Changing a minibinder against a DUF2199 domain-containing protein

The target is a DUF2199 domain-containing protein from Bacteroidota: MDNYKYTCSVCGEEHNEWPALGFISPDHYSYLSDEDKENIAVLDEDCCVIKHATQVDRFIRGVLVQKVQDSCQDLDYGLWVSLSEKSFEDYLEHYDDEDYKTSYFGWLCNKIPGYTFEKSIPATVYTQKGNQRPVIVPHKDFDHPFVHDYYNGITVEEAECRVAAMLRNLENG

Starting binder: MRIRTRSREALENLRELWRRAEARGITPEEFAERLVASGLAKKARVEGDEIVVEPHIVLFKREKREGLEEIRRRLS

Backbone model:
Amino acid sequence: MDNYKYTCSVCGEEHNEWPALGFISPDHYSYLSDEDKENIAVLDEDCCVIKHATQVDRFIRGVLVQKVQDSCQDLDYGLWVSLSEKSFEDYLEHYDDEDYKTSYFGWLCNKIPGYTFEKSIPATVYTQKGNQRPVIVPHKDFDHPFVHDYYNGITVEEAECRVAAMLRNLENG
Amino acid sequence: MRIRTRSREALENLRELWRRAEARGITPEEFAERLVASGLAKKARVEGDEIVVEPHIVLFKREKREGLEEIRRRLS
């Protein structure tokens, strides 16, 4: 965690490499009781399905790349996006097809620390070649500070603060 | 002490975090409390020789997807 420095191949300077801030599950799964997690939900590293009595929620894991101003490195978020049944089935059908590229509409399903969420943020999820996680792009016209920060970038200090706050609590430092 | 968690992805991250915390003299119970306070875990507790964690956020970089084995089994 600490001491993850490397020499950047772009600028030649030594940098700290930020880890991603990856959410293990969509918030919808996290808020389930232990009984419901066991009985109505399936969670893997890249997919989640929750079968309620009257509806089924379907989610996939992707990567959102937060630009960092004046930096060789961006801050990656591992986020969950809810998809329609059609999109989810298409994703699973082509999951092992390393050359299949497409996009899906979905809704961001994690509350990112430092922001307030009253409505889900709409996004487009782009599948990637190879066995890479899909890339999440929030819709530019959605009026939310997280979307504004996505498109404008955040400062190096803000990025470091987000990561360091978590590391400091665990390592007392 | 061993880490126990449902998430294979979180397991490696938690093991490294525990290794570093243990080296600094942090007890298993204090480590569990810090995981929850930081937001990295929803729940964490010590059970015998295990630290049982329900993770929330992980701090690592892994771009490649890993298995749908559990999903495929349950949906098949």
């Amino acid at each position: 965690m600490d001491n993850y420095k490397y020499t950047c191949s772009v600028c030649g300077e030594e940098h700290n490499e930020w880890p991603a801030l990856g959410f293990i599950s969509p918030d919808h799964y996290s808020y389930l009781s232990d009984e419901d997690k066991e009985n109505i939900a399936v969670l893997d590293e890249d997919c989640c399905v929750i079968k309620h009595a009257t509806q089924v929620d379907r989610f996939i894991r992707g990567v959102l790349v937060q630009k960092v101003q004046d930096s060789c490195q961006d801050l990656d978020y591992g986020l969950w996006v809810s998809l329609s049944e059609k999109s989810f089935e298409d994703y699973l059908e082509h999951y092992d097809d390393e050359d299949y590229k497409t996009s899906y509409f979905g809704w961001l399903c994690n509350k990112i620390p430092g922001y307030t969420f009253e409505k889900s943020i709409p996004a487009t999820v782009y599948t990637q070649k190879g066995n890479q996680r899909p890339v999440i792009v929030p819709h530019k016209d959605f009026d939310h500070p997280f979307v504004h920060d996505y498109y404008n970038g955040i400062t190096v200090e803000e990025a470091e603060c987000r990561v360091a706050a978590m590391l400091r609590n665990l390592e007392n430092g | 002490m061993r880490i126990r968690t449902r998430s294979r992805e979180a397991l490696e991250n938690l093991r490294e975090l525990w290794r570093r915390a243990e080296a600094r003299g942090i007890t298993p119970e204090e480590f569990a409390e810090r995981l929850v306070a930081s937001g990295l875990a929803k729940k964490a507790r010590v059970e015998g020789d295990e630290i049982v964690v329900e993770p929330h956020i992980v701090l690592f970089k892994r771009e490649k997807r890993e298995g749908l084995e559990e999903i495929r089994r349950r949906l098949s």

All structures and binding outcomes here come from computed predictions, with no experiment behind them.

1. The first design had alanine in place of Arg20, a residue in the binder's first helix that lay against target Met1 and formed salt bridges with Asp2 and Glu171. Predicted binding was essentially unchanged, and the starting binder remained the parent. Alanine made no lasting contact, which suggested that those salt bridges were dispensable.

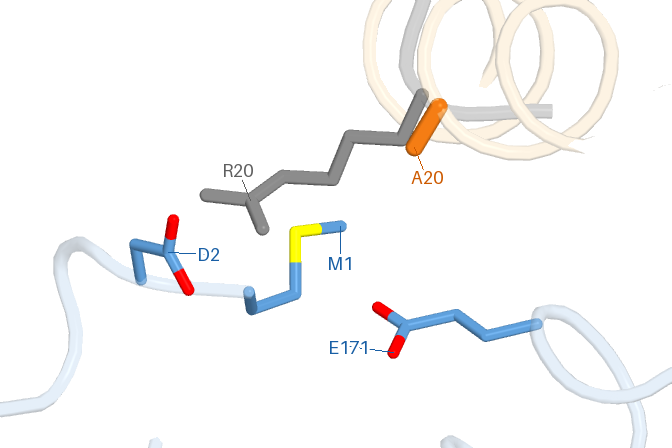
Alanine (new, orange) in place of Arg20 (old, gray), with target Met1, Asp2 and Glu171 in blue. Each close-up shows one of several predicted models, with close polar atoms joined by dashes; the text counts only contacts that most of the models share.

2. Proline went in place of Leu68, early in the binder's fourth helix. Leucine had touched target Cys47, Leu92 and Tyr95, with a backbone hydrogen bond to Asp44. The modelled interface held level, and the parent stayed. Proline lost the hydrogen bond and Cys47 but still met Leu92 and Tyr95; helices often tolerate it in their first turn.

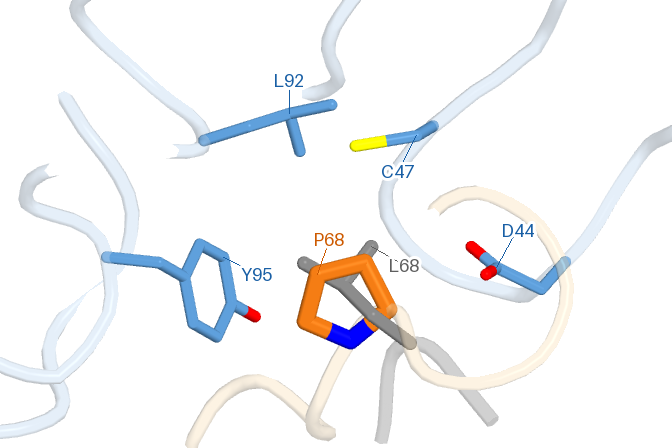
Proline in place of Leu68, with target Asp44, Cys47, Leu92 and Tyr95.

3. Next came glutamate in place of Arg20, the binder's partner for target Asp2 and Glu171. This design was predicted to bind far more weakly, with no reliable placement on the target, and was dropped. Since alanine had been tolerated, the likely trouble was a negative charge facing acidic side chains.

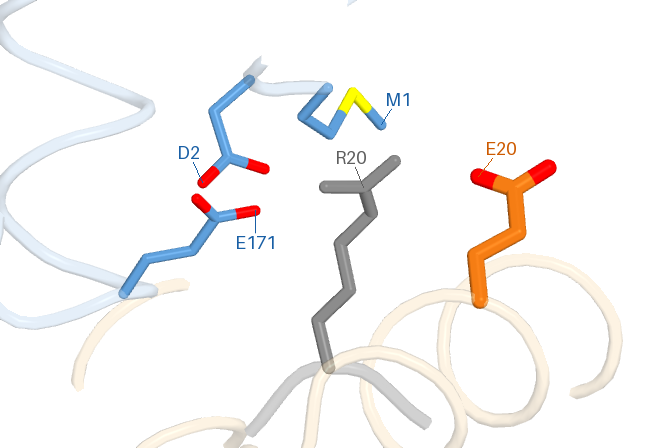
Glutamate in place of Arg20, overlaid on the parent's pose, with target Met1, Asp2 and Glu171.

4. Asparagine was tried in place of Glu54, which sat on the binder's third strand, paired with target Lys37 and close to the like-charged Asp34. The modelled interface deteriorated sharply, leaving no trustworthy pose, so the parent stood. Attraction to Lys37 may have mattered more than any repulsion from Asp34.

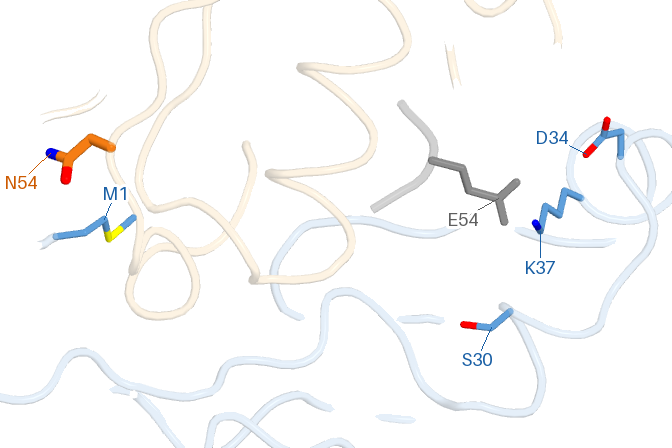
Asparagine in place of Glu54, overlaid on the parent's pose, with target Ser30, Asp34 and Lys37.

5. This design put isoleucine in place of Arg74, in the binder's last helix. Arginine had rested on target Val42 and hydrogen-bonded to the backbone of Ala41. Much weaker binding was predicted, the docking became uncertain, and the change was discarded. Isoleucine is shorter and has no polar tip, so it perhaps suited this edge of the interface poorly.

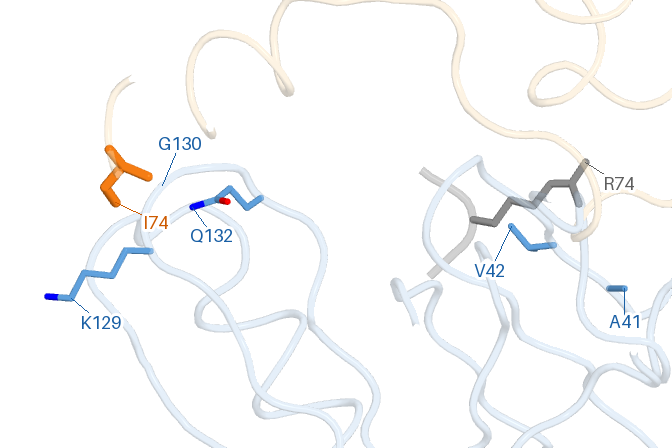
Isoleucine in place of Arg74, overlaid on the parent's pose, with target residues including Ala41 and Val42.

6. Phenylalanine went in place of Pro55, which ended the binder's third strand and leaned on target Ile24. The modelled interface deteriorated badly, and the parent was kept. No dependable pose emerged. Proline may have shaped the turn that let binder His56 pair with the backbone of target Ile24, or the larger ring may not have fitted.

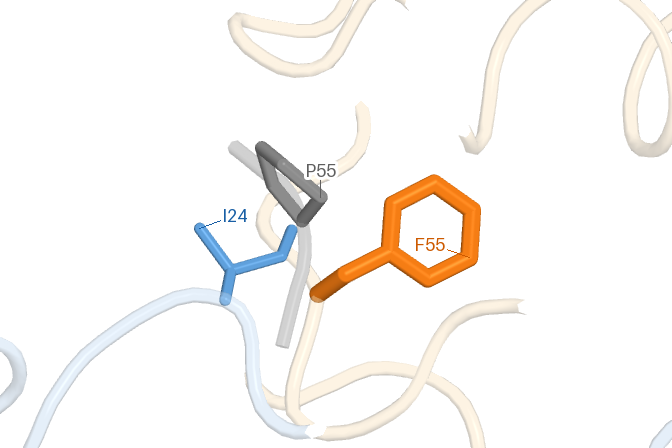
Phenylalanine in place of Pro55, with target Ile24.

7. The next change was methionine in place of Phe60, on the binder's fourth strand, where the ring only grazed target Pro19 and Ala20. The design was predicted to bind more tightly and became the parent. Met60 made a backbone hydrogen bond with target Ala20, extending the pairing that binder His56 and Val58 made with target Ile24 and Gly22. A slimmer, flexible side chain probably let the strands close up. Binder Phe31 and Arg34 also gained contacts with target Leu170 and Asn172, respectively.

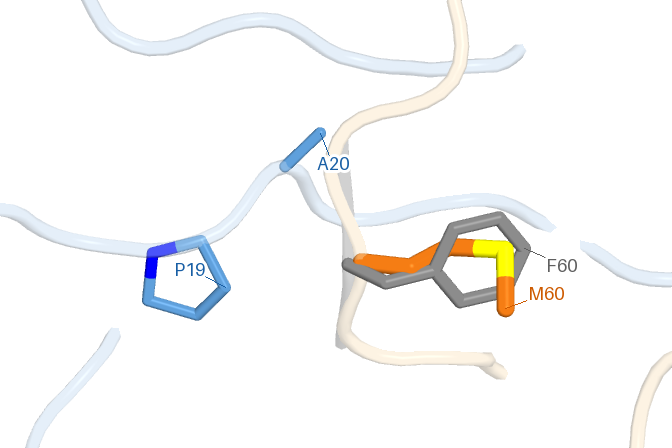
Methionine in place of Phe60, with target Pro19 and Ala20.

8. Lysine was put in place of Arg6, a binder loop residue salt-bridged to target Glu38. The modelled interface neither improved nor deteriorated appreciably, and the change was not kept. Lysine found no stable partner despite its matching charge, so this bridge seemed to contribute little.

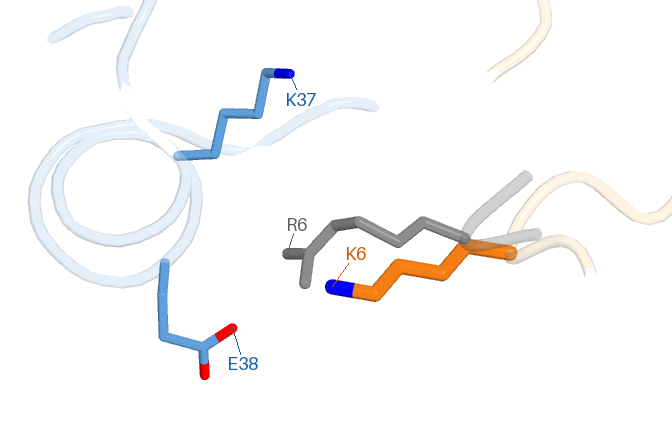
Lysine in place of Arg6, with target Lys37 and Glu38.

9. With leucine in place of Ile71, which touched target Val42 and Cys47 from the binder's last helix, predicted binding stayed about the same. The parent was retained. Leucine kept Cys47 and exchanged Val42 for Leu92, apparently an even trade of hydrophobic contacts.

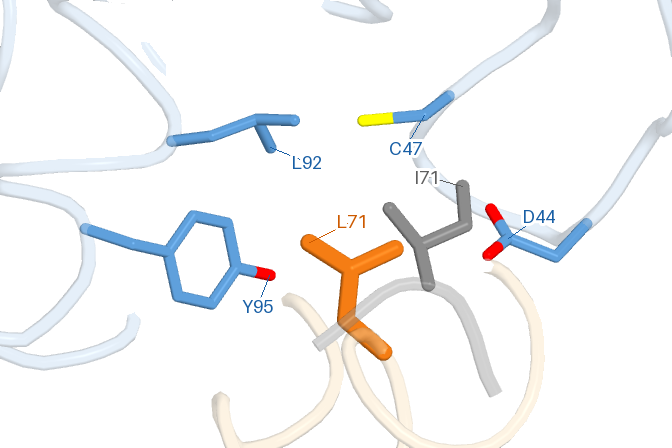
Leucine in place of Ile71, with the parent overlaid on the new pose and target Cys47, Leu92 and Tyr95.

10. One position along, leucine went in place of Arg72, the binder's salt-bridge partner for target Asp96. This design was predicted to bind much more weakly and was set aside. It could not be placed with confidence, possibly because the charge pair had helped anchor the last helix.

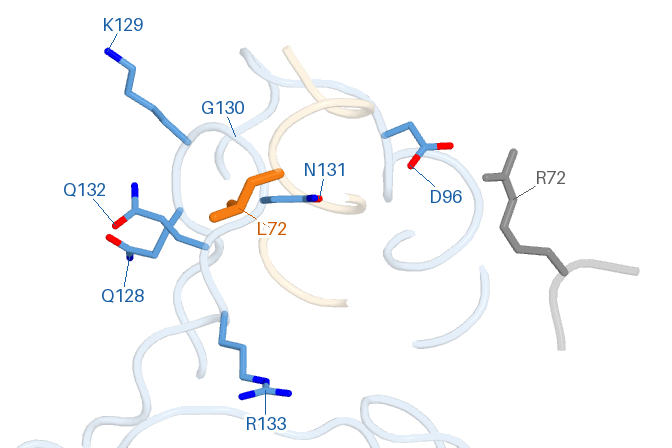
Leucine in place of Arg72, overlaid on the parent's pose, with target Asp96, Asn131 and Arg133.

11. Valine was tested in place of Arg74, which in this parent simply lay against target Val42. The modelled interface deteriorated severely, with no credible pose, and the parent stayed. That lone contact hardly explained the result. Valine and isoleucine are both hydrophobic and branched near the backbone, so lost charge or a less stable helix could account for both outcomes.

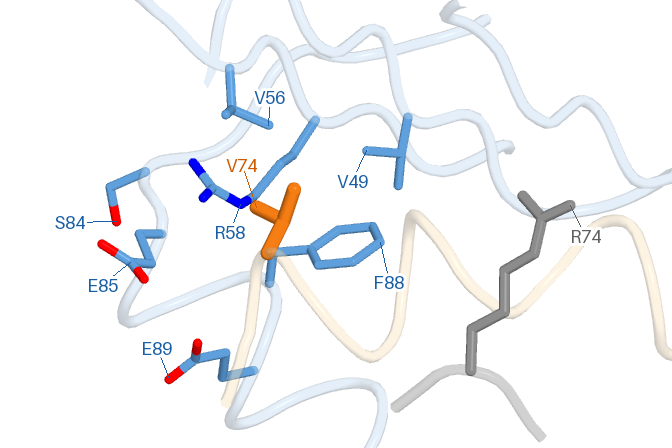
Valine in place of Arg74, overlaid on the parent's pose, with target Val49, Val56 and Phe88.

12. Lysine went in place of Glu63, in the binder's short third helix. Glutamate had sat near the like-charged target Asp76 and shared a backbone hydrogen bond with Arg133. Predicted binding barely moved, so the parent was unchanged. Lysine formed a salt bridge with Asp76 but gave up the backbone bond, and the effects may have cancelled.

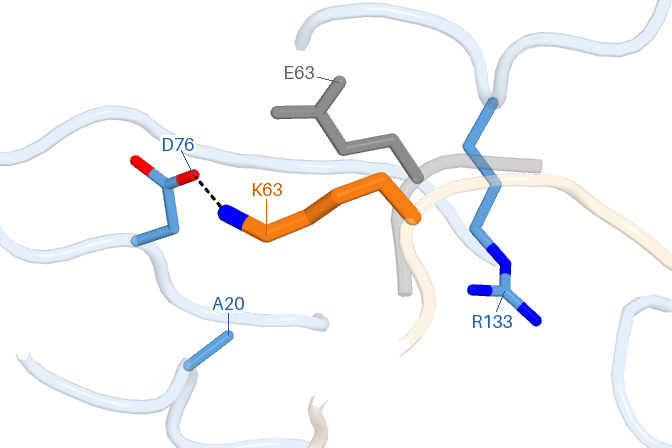
Lysine in place of Glu63, with target Ala20, Asp76 and Arg133.

13. The following design had leucine in place of Arg65, also in the binder's third helix. Arginine had touched target Asp46, Tyr95, Asn131, Gln132 and Arg133, with hydrogen bonds to Tyr91, Tyr95 and Asn131. The modelled interface improved, and this became the parent, carrying Met60 along. The pose shifted: Leu65 settled against target Ala20, Val63, Asp76, Tyr77 and Gly78, and its backbone hydrogen-bonded to Arg133. Binder Leu68 took over much of the arginine's former site. Covering a largely nonpolar patch with leucine was probably worth more than the old polar network.

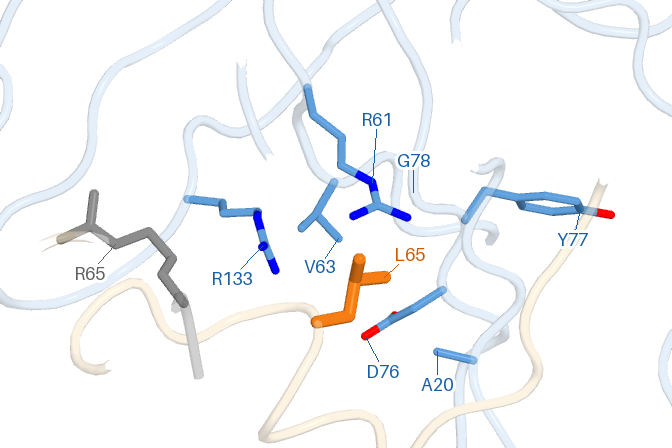
Leucine in place of Arg65, with the parent overlaid on the new pose and target Ala20, Val63, Asp76, Tyr77, Gly78 and Arg133.

14. Serine was tried in place of Glu9, in the binder's first helix, which touched target Ile24 and the like-charged Glu45 and formed a salt bridge with Arg61. Weaker binding was predicted, and the change was dropped. Serine hydrogen-bonded to Glu45 but lost Ile24 and Arg61, suggesting that glutamate's reach and charge outweighed its unfavorable neighbor.

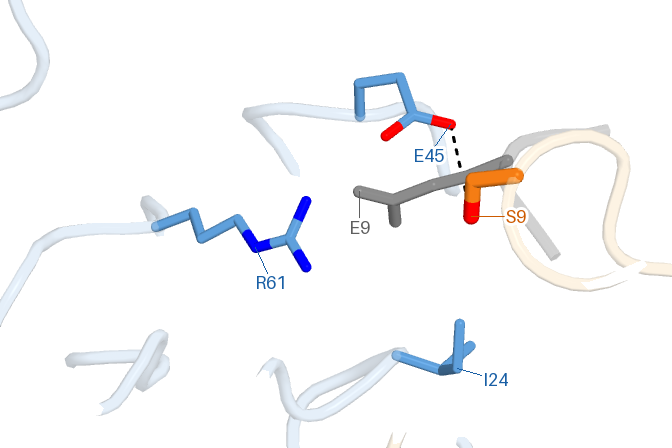
Serine in place of Glu9, with target Ile24, Glu45 and Arg61.

15. Histidine went in place of Arg34, in the binder's second helix. Arginine had lain on target Asn169 and Leu170 and hydrogen-bonded to the backbone of Asn172. The modelled interface was comparable, and the parent stood. Histidine kept the packing and bonded instead to Asn169 and the Met166 backbone. Binder Leu35 and Leu40 lost touch with target Leu170, perhaps offsetting any gain.

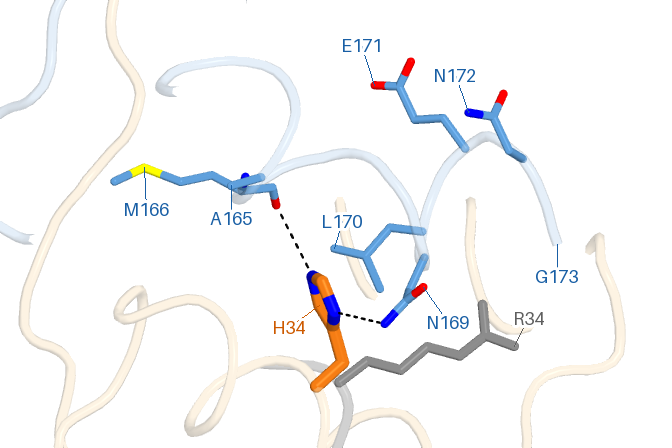
Histidine in place of Arg34, with target Met166, Asn169, Leu170 and Asn172.

16. Arginine in place of Asn13, a residue in the binder's first helix that only brushed target Met1, left predicted binding much as it was. The change was not adopted. The longer side chain made no persistent contact, so it presumably had little to work with here.

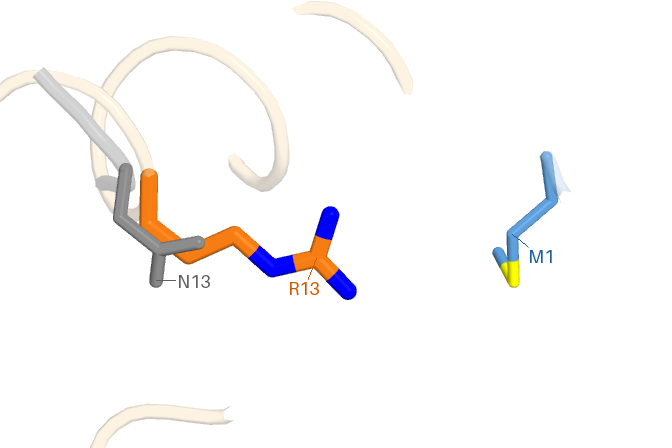
Arginine in place of Asn13, with target Met1.

17. Asparagine went in place of Leu68, which now rested on target Tyr95, Asn131, Gln132 and Arg133 and shared a backbone hydrogen bond with Asn131. The modelled interface showed no real change, and the parent was kept. Asparagine preserved only the backbone bond. Together with the earlier proline result, this suggested that the leucine side chain was not essential in either pose.

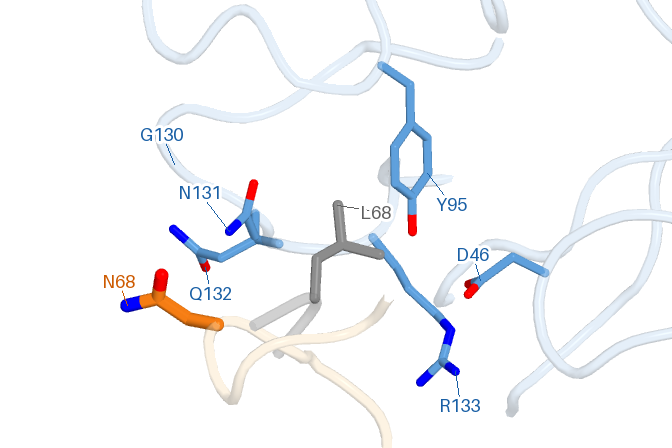
Asparagine in place of Leu68, with target Tyr95, Asn131, Gln132 and Arg133.

The best design came from step 13, with methionine in place of Phe60 and leucine in place of Arg65, and was predicted to bind far more tightly than the starting binder: MRIRTRSREALENLRELWRRAEARGITPEEFAERLVASGLAKKARVEGDEIVVEPHIVLMKREKLEGLEEIRRRLS

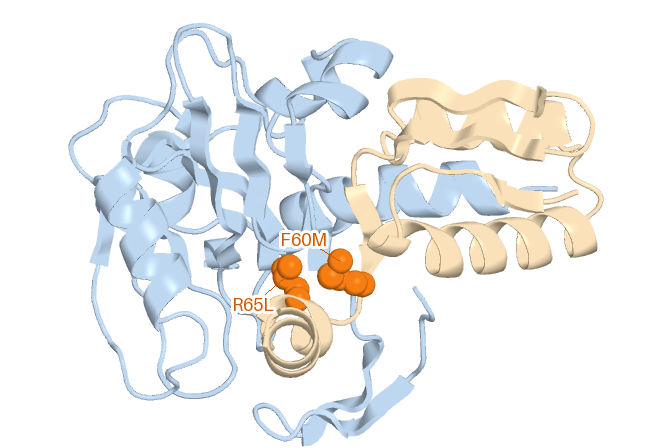
The final complex, with the target pale blue, the binder pale orange and the changed side chains, Met60 and Leu65, as orange spheres.

The predictions favored a binder whose residues 56 to 60 paired backbone to backbone with target Ala20, Gly22 and Ile24, with proline at 55 and flexible methionine at 60. They also favored leucine at 65, against the patch around target Val63 and Tyr77. Binder Leu17, Leu35, Leu40, Ile57 and Leu59 covered hydrophobic target residues including Met1, Phe23, Met166 and Leu170, although none of these binder positions was varied.

The charges worth keeping in the models were binder Glu9 facing target Arg61, Glu54 facing Lys37, and Arg72 and Arg74, which ended up beside Asp96 and Glu45 but were tested only before the pose shifted. Positions 6, 13, 34, 63, 68 and 71 tolerated the changes tried. The predictions argued against an acid at 20, phenylalanine at 55, small neutral replacements at 9 and 54, and aliphatic side chains at 72 and 74.